# Designing an antibody Fv against EpsJ

An arginine stands out on one helix of the target, with a tyrosine beside it and a lysine and a glutamate about a turn further on. The target is the putative glycosyltransferase EpsJ from Bacillota, possibly just one domain of it, and the binder is an antibody Fv.

Target sequence: MDDLISVIIPCFNVEKYINRCLESVLRQTYQRLEIILVDDGSTDCTGSICDRYSKENEKIKVIHKENGGASSARNLGMMHATGKYIGFVDSDDWISDDFYSYLYELMITYNADIAECGYRLMDTCKSTIVCSEEINILNNSGLWTISSG

Starting design: VH: DVQLQESGPSLVKPSQTLSLTCSVTGDSVTSNSWSWIRKFPGNRLEYMGFVKSSGSTEYNPSLKSRISITRDTSKNQYYLDLNSVTTEDTATYYCANGSLSYWGQGTLVTVSA VL: DIVLTQSPATLSVTPGNSVSLSCRASQSISDFLHWYQQKSHESPRLLIKYVDLSMSGIPSRFSGSGSGTDFTLSINSVETEDFGMYFCQQNLDDPRTFGGGTKLEIK

Predicted complex (target, then binder):
Amino acid sequence: MDDLISVIIPCFNVEKYINRCLESVLRQTYQRLEIILVDDGSTDCTGSICDRYSKENEKIKVIHKENGGASSARNLGMMHATGKYIGFVDSDDWISDDFYSYLYELMITYNADIAECGYRLMDTCKSTIVCSEEINILNNSGLWTISSG
Amino acid sequence: DVQLQESGPSLVKPSQTLSLTCSVTGDSVTSNSWSWIRKFPGNRLEYMGFVKSSGSTEYNPSLKSRISITRDTSKNQYYLDLNSVTTEDTATYYCANGSLSYWGQGTLVTVSA
Amino acid sequence: DIVLTQSPATLSVTPGNSVSLSCRASQSISDFLHWYQQKSHESPRLLIKYVDLSMSGIPSRFSGSGSGTDFTLSINSVETEDFGMYFCQQNLDDPRTFGGGTKLEIK
């Protein structure tokens, strides 16, 4: 079963880190990903790195905006997301190869009340997969550890 | 796992069209970008061009008047056509994905009278 | 087109020794520089993307460094399986271009 996950990555002046972040998302064992990079008015090479990735990787879409802070970048990314589920990754971090495969399996396994409120059901309720280093999003932090390089 | 395999003739006469096929398994030919690269005798590599998931193409300007990259979605294949070849087109031809992280095994094509 | 110049053209080394391979760009390419290995009768293998990001499964003895116009691939304690051709490649500007290669061979 291949529900689409939209991965939103707000980016601001992260030219030193963004490559590692994006490579970790691109090598995910979960294949049905839409990757949305929101360049929040970067003044370094972040924006051009994002554009090159988009040109070479069909999963990646880039939005350039004037600087407005991480919350505004996340909101803009969410507005463009088409996935049933939404994930977030910090542009200065990276994730293990099976991160989304694992989170997706947990969602499917425990979906009785919460997973029915997936993004596909936006008219009645909403739910979001928020993927952070803390794993508090699933309230299941003992199962997986986000690797930080 | 994405796998790519080149096929086509190993010998082509000058002035003819060189035509190669890349068979893609483990991904859809319409879900990604797909490239052609060649390696000349003497180990010089040349990026030839690619076709995007949209069907649009980008070609190396040095080849633009002679090159065509197309797809067949029903066979999950994409193709290289290089017109009006000369002996200088003798090379090993590789198919690859858009980011050049997966490569086929390569096929040597000799252009000779 | 952006020209990538690799040196030396051939590098002879005794297994166990360390080596450095140079790639110099005709203009700044920031960190848009990638390294490939090609052994005899094999296709190119992507080793390192964006100067220093090792691909999955690449031995830790391979590392990359540099920025702008000057880039280096380092191999610490060369093993017999490492002999072959090494190419740098840039993707900042189109067309993407490759360096002329360095042949790493047994001394």

All structures and effects on binding described here come from computation rather than experiment. Residues are numbered sequentially along each chain, not by an antibody convention. Each variant is made from, and compared with, the working design, meaning the best so far. At first this is the starting design, which cannot be placed reliably on the target.

1. What does heavy-chain K52L do together with light-chain F32Y? Result: The pair is predicted to impair binding. It removes a positive charge from CDR-H2 and adds a hydroxyl to an aromatic ring in CDR-L1. Neither design has a dependable position on the target, so contacts cannot explain the loss.

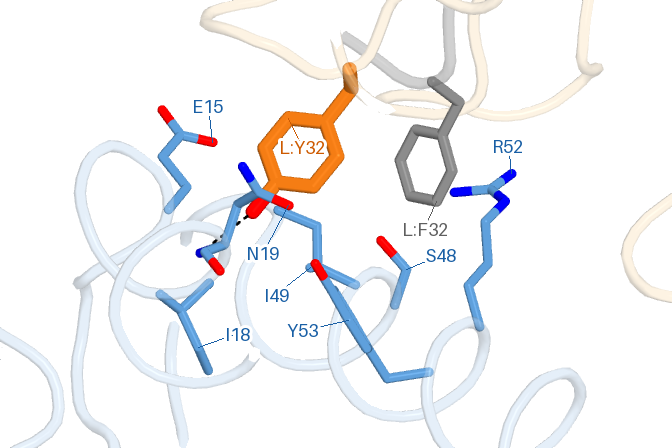
Light-chain F32Y near target S48, I49, R52 and Y53, with the old side chain gray, the new one orange and target residues blue. Here and below, any dashes link polar atoms that lie close in one sampled model; only those that persist from model to model count as bonds in the text.

2. How does heavy-chain S99T, in CDR-H3, fare? Result: This substitution is expected to hurt. Threonine keeps the hydroxyl and adds a methyl branch next to the backbone, but the binding mode is uncertain before and after, leaving the cause open.

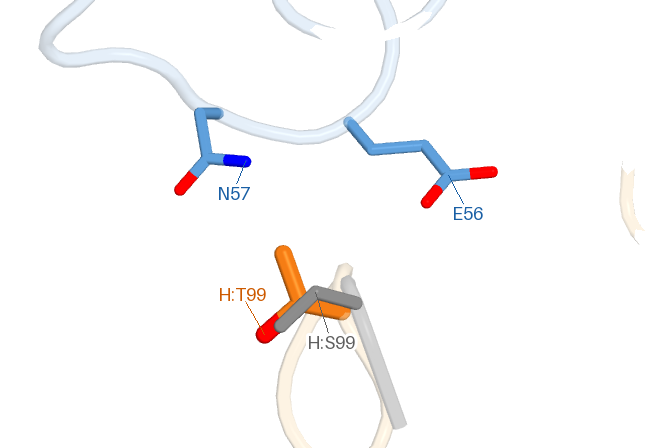
Heavy-chain S99T beside target E56 and N57.

3. What follows from light-chain L53F/D94G? Result: The combination is predicted to be deleterious. CDR-L2 gains an aromatic ring, while CDR-L3 trades a carboxylate for flexible glycine. With no trustworthy complex to inspect, neither substitution can be singled out.

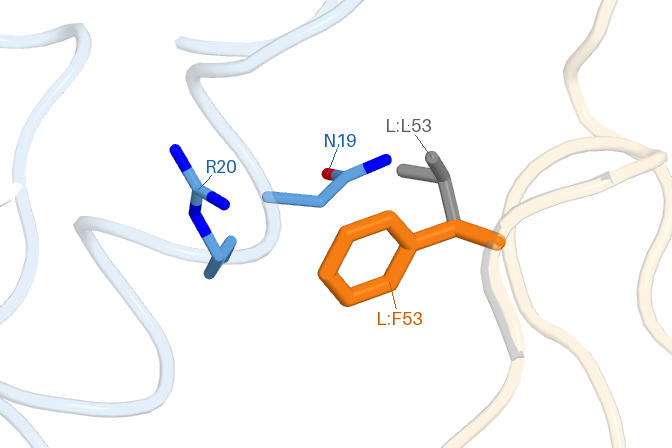
Light-chain L53F near target N19 and R20, with the old binder laid onto the new pose.

4. What is the effect of light-chain F32V/D94E? Result: Together they are expected to reduce affinity. The CDR-L1 ring becomes a small branched group, and the CDR-L3 acid grows by one carbon. The Fv still has no settled placement, so no particular contact can be blamed.

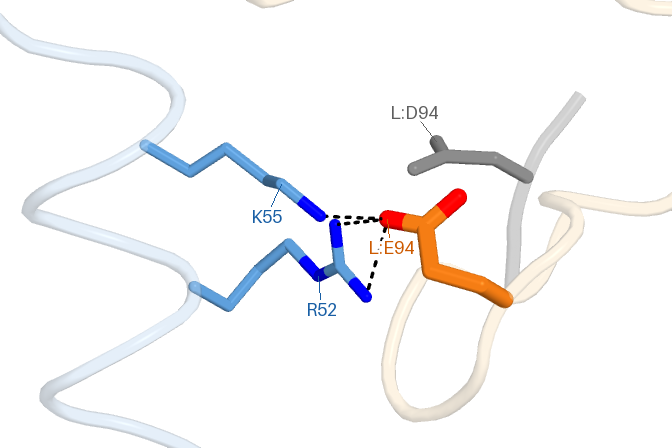
Light-chain D94E with target R52 and K55.

5. What happens when heavy-chain S99Y accompanies light-chain L53D? Result: Binding is predicted to be impaired. The variant puts a bulky ring in CDR-H3 and replaces a hydrophobic side chain in CDR-L2 with a charged one. How either meets the target is unresolved.

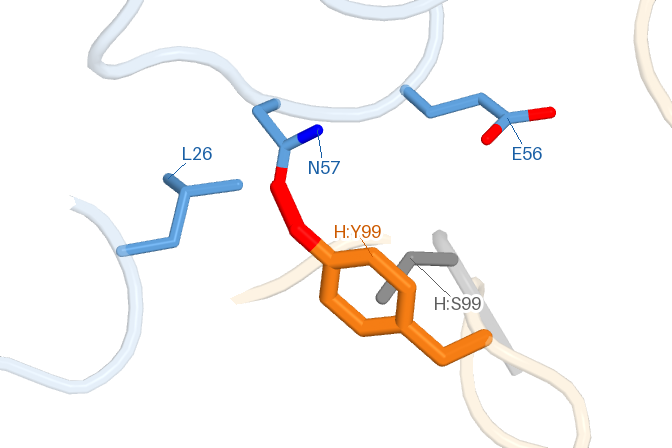
Heavy-chain S99Y near target L26, E56 and N57.

6. How do heavy-chain E58D and light-chain L53I perform together? Result: They are predicted to be neutral. Both are conservative, shortening an acid in CDR-H2 and moving a branch point in CDR-L2. The binding mode stays uncertain, and the starting sequence remains the working design.

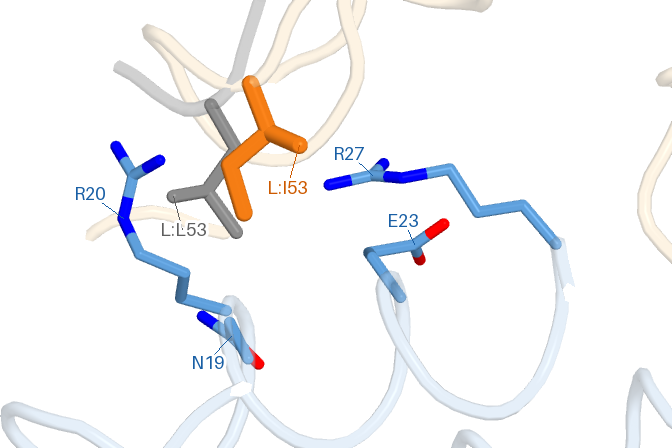
Light-chain L53I with target N19, R20, E23 and R27.

7. What comes of light-chain D31N/L53P? Result: The pair is predicted to improve binding and is carried into the working design. The Fv now takes a defined position. Light-chain N31, in CDR-L1, grazes target E15, C45 and I49, while light-chain P53 makes no consistent contact. Removing a negative charge near target E15 may relieve repulsion, and proline may restrain CDR-L2. Both ideas are inferences, and the substitutions are not tested separately.

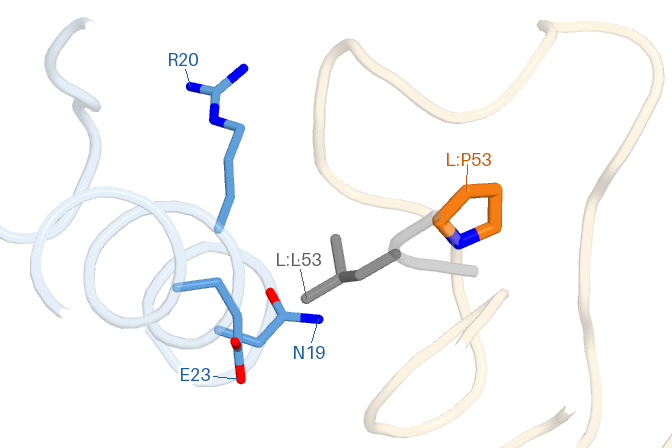
Light-chain L53P with target N19, R20 and E23.

8. What does heavy-chain S31Y/S99N change? Result: Affinity is expected to stay about the same, and the pair is not kept. In CDR-H1, heavy-chain Y31 skims target E58 and K59 as serine does, and also brushes target R32. Heavy-chain N99 preserves a hydrogen bond to target N57 and rests against that residue, but lacks the backbone-to-backbone hydrogen bond that serine makes with target E56. The gain and loss may cancel.

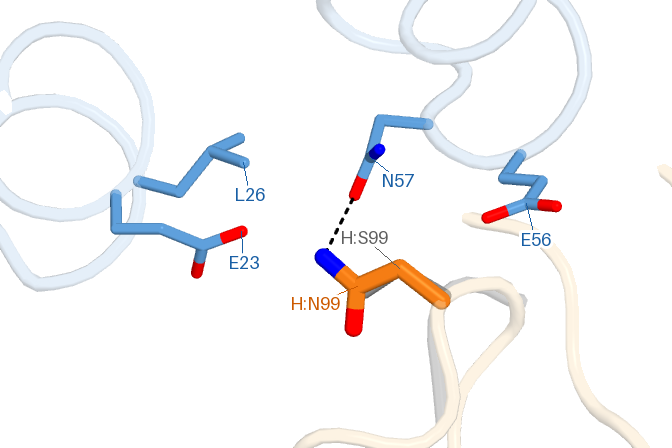
Heavy-chain S99N among target E23, L26, E56 and N57.

9. How does the design respond to light-chain Y50G? Result: This substitution is predicted to be strongly deleterious and is dropped. The CDR-L2 tyrosine lies against target I49 and Y53, a nonpolar patch on the helix that suits an aromatic ring. With glycine, the Fv can no longer be placed reliably, which suggests that this working design depends on the ring for support.

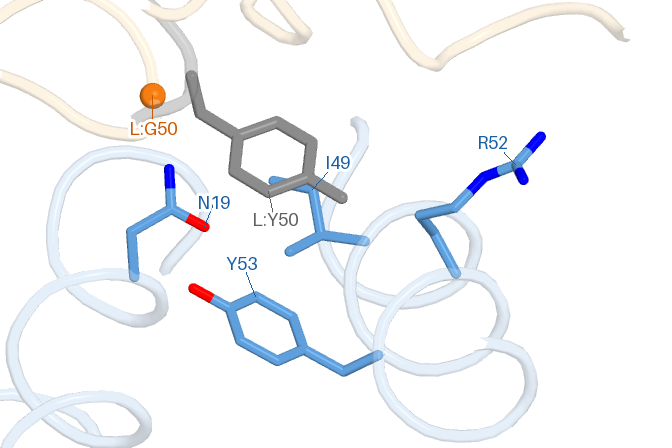
Light-chain Y50G near target N19, I49, R52 and Y53.

10. What about heavy-chain S53Y, in CDR-H2? Result: It is expected to reduce affinity, so serine stays. The serine sits against target E58 and hydrogen-bonds to it, a natural pairing for a small hydroxyl group and an acid. With tyrosine, the binding mode becomes uncertain. Its hydroxyl lies much farther from the backbone, and the ring probably does not fit such a close approach.

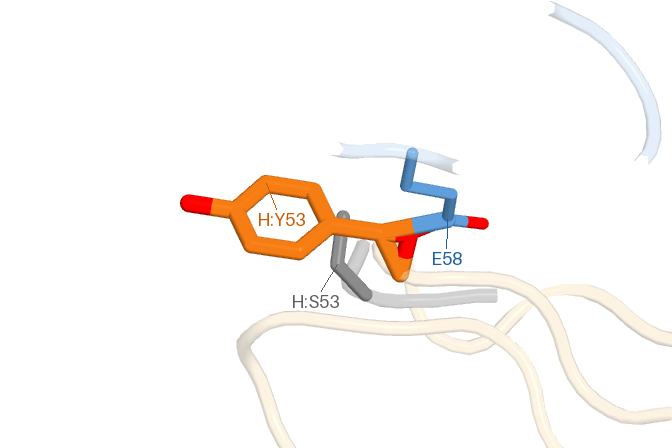
Heavy-chain S53Y beside target E58.

11. What is the effect of heavy-chain S33T, in CDR-H1? Result: The substitution is predicted to be neutral and is not adopted. Serine hydrogen-bonds to target E58, whereas threonine only brushes target K55, E56 and E58. Meanwhile, heavy-chain S53 gains a backbone hydrogen bond to target E58, which may make up for the loss.

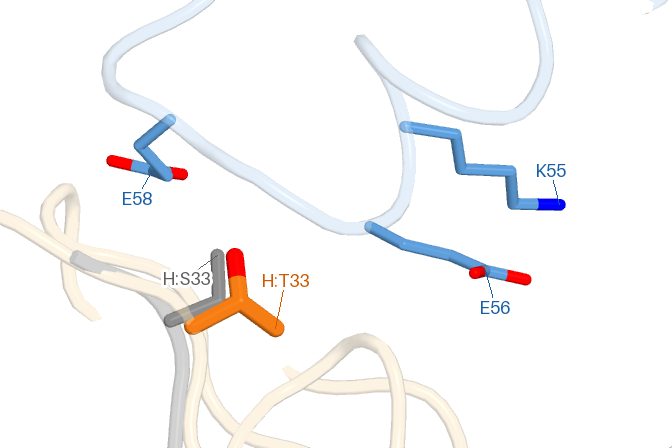
Heavy-chain S33T with target K55, E56 and E58.

12. How does heavy-chain G98A fare? Result: It is expected to enhance affinity and joins the working design. Glycine at this CDR-H3 position hardly reaches target E56, but alanine packs against it. Heavy-chain S53 also gains a backbone hydrogen bond to target E58. The added methyl plausibly fills a small gap while making the loop less flexible.

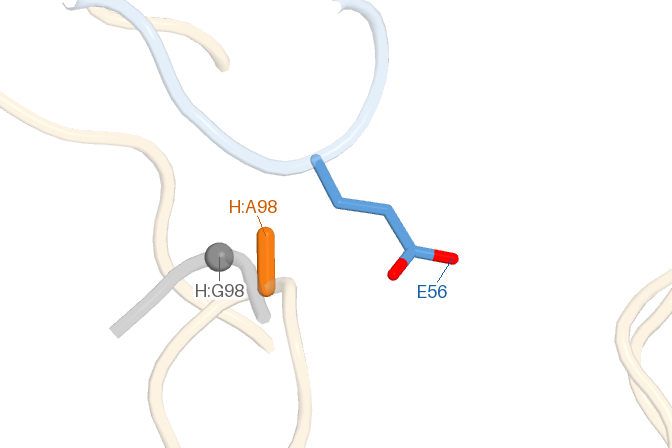
Heavy-chain G98A beside target E56.

13. What happens with heavy-chain S99A? Result: No appreciable change in binding is predicted, and serine stays. In the current working design, this serine makes only glancing contact with target E56 and N57, and alanine does the same. The hydroxyl therefore seems to contribute little at this stage.

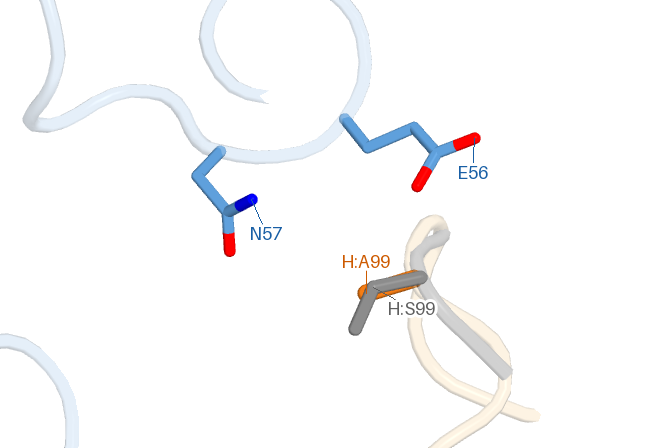
Heavy-chain S99A near target E56 and N57.

14. What does light-chain L92K do in CDR-L3? Result: It is predicted to be beneficial and is carried forward. The leucine residue has a backbone hydrogen bond to target R52, whereas lysine has no persistent contact with the target. Elsewhere, heavy-chain F50 comes to rest against target K55. The local contacts do not explain the gain, though a small shift in how the Fv sits may contribute.

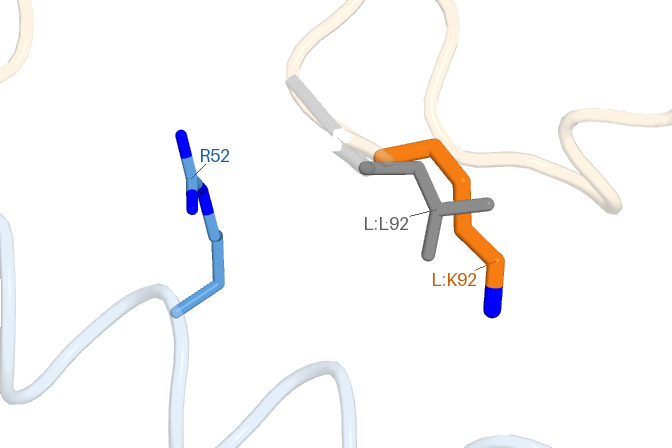
Light-chain L92K with target R52.

15. What follows from light-chain P53L, which restores the starting residue? Result: This variant is expected to be neutral, so the working design keeps proline. Proline leans on target N19, while leucine extends across target N19, R20 and E23. Light-chain N31 gains a hydrogen bond to target N19, and light-chain K49 gains packing against target E23. However, that lysine loses its backbone hydrogen bond to target N19, and light-chain Y50 loses its packing against target I49. These changes appear to balance.

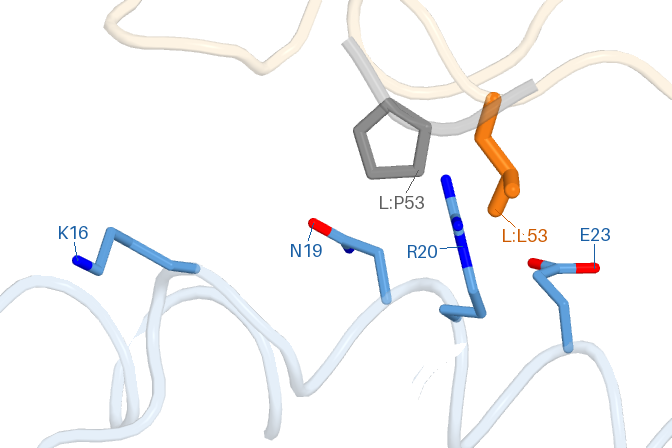
Light-chain P53L alongside target K16, N19, R20 and E23.

16. How does light-chain F32T affect the design? Result: It is predicted to impair binding severely and is discarded. Phenylalanine covers target C45, S48 and I49, whereas threonine holds no steady contact. Light-chain K49 also loses its backbone hydrogen bond to target N19, and new packing between heavy-chain S99 and target E56 does not compensate. A short, polar side chain probably cannot reach or bury this face of the helix.

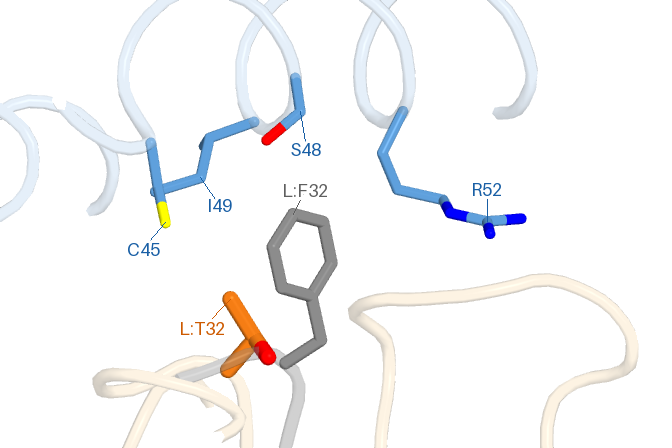
Light-chain F32T near target C45, S48, I49 and R52.

17. What comes of light-chain Y50G/P53L? Result: The pair is expected to help, and this variant becomes the working design. Light-chain Y50 lies against target N19, I49 and Y53, whereas glycine merely grazes target N19. Leucine widens proline's contact with target N19 to include R20 and E23. Light-chain K49 loses its backbone hydrogen bond to target N19 but now packs against target Y53. Leucine alone is neutral in variant 15, and glycine alone is strongly deleterious on the earlier background of variant 9, so the predicted benefit depends on context. Perhaps removing the ring lets the lysine settle against the helix once leucine supports the loop.

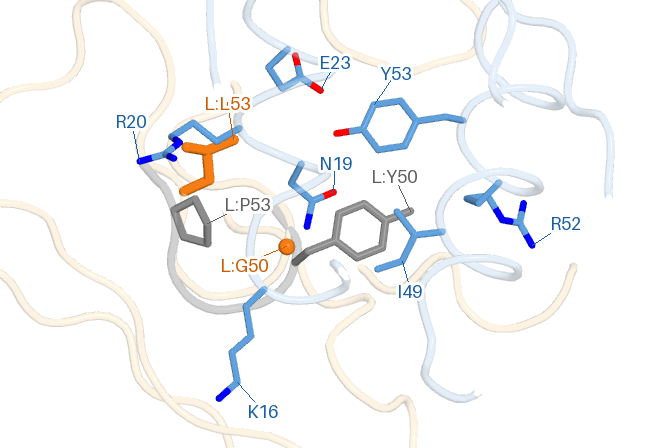
Light-chain Y50G/P53L with target N19, R20, E23, I49 and Y53.

Variant 17 is the best design overall, with a confidently modelled interface and binding predicted to be greatly improved over the start. It carries heavy-chain G98A and light-chain D31N/Y50G/L92K, with light-chain position 53 back at its original leucine.

Final design: VH: DVQLQESGPSLVKPSQTLSLTCSVTGDSVTSNSWSWIRKFPGNRLEYMGFVKSSGSTEYNPSLKSRISITRDTSKNQYYLDLNSVTTEDTATYYCANASLSYWGQGTLVTVSA VL: DIVLTQSPATLSVTPGNSVSLSCRASQSISNFLHWYQQKSHESPRLLIKGVDLSMSGIPSRFSGSGSGTDFTLSINSVETEDFGMYFCQQNKDDPRTFGGGTKLEIK

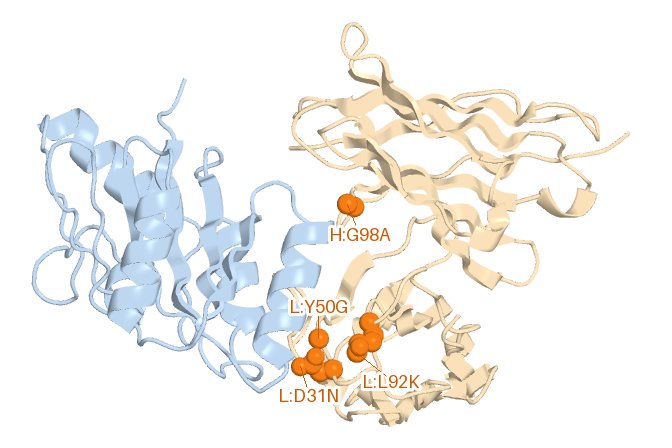
The whole final complex, with the target pale blue, the binder pale orange and side chains that differ from the start as orange spheres.

The predictions favor a binder that complements the charges of target R52, K55 and E56. In the final model, light-chain D94 forms salt bridges with target R52 and K55, heavy-chain E58 with target K55, and light-chain R96 with target E56, although this arginine also lies close to the like charge of target R52. Light-chain N91 adds hydrogen bonds to target R52 and E56. Nonpolar groups support this network, with heavy-chain F50 against target K55 and the small heavy-chain A98 against target E56. On the adjoining loop, target E58 is met by the small hydroxyl side chains of heavy-chain S33 and S53.

Across the rest of the site, the predictions favor phenylalanine at light-chain 32, over target S48 and I49. They also favor light-chain L53, against target N19, R20 and E23, in combination with light-chain G50. In that arrangement, the framework residue light-chain K49 forms a salt bridge with target E23 and lies against target Y53. Light-chain K92 is favored without a clear contact to explain it, while the contribution of uncharged light-chain N31 is never isolated.

The changes to avoid, according to the predictions, are a small side chain at light-chain 32, a bulky ring at heavy-chain 53, and removal of light-chain Y50 without the surrounding substitutions. That last case shows that a substitution expected to hurt in one design can be worth testing again once its neighbors change.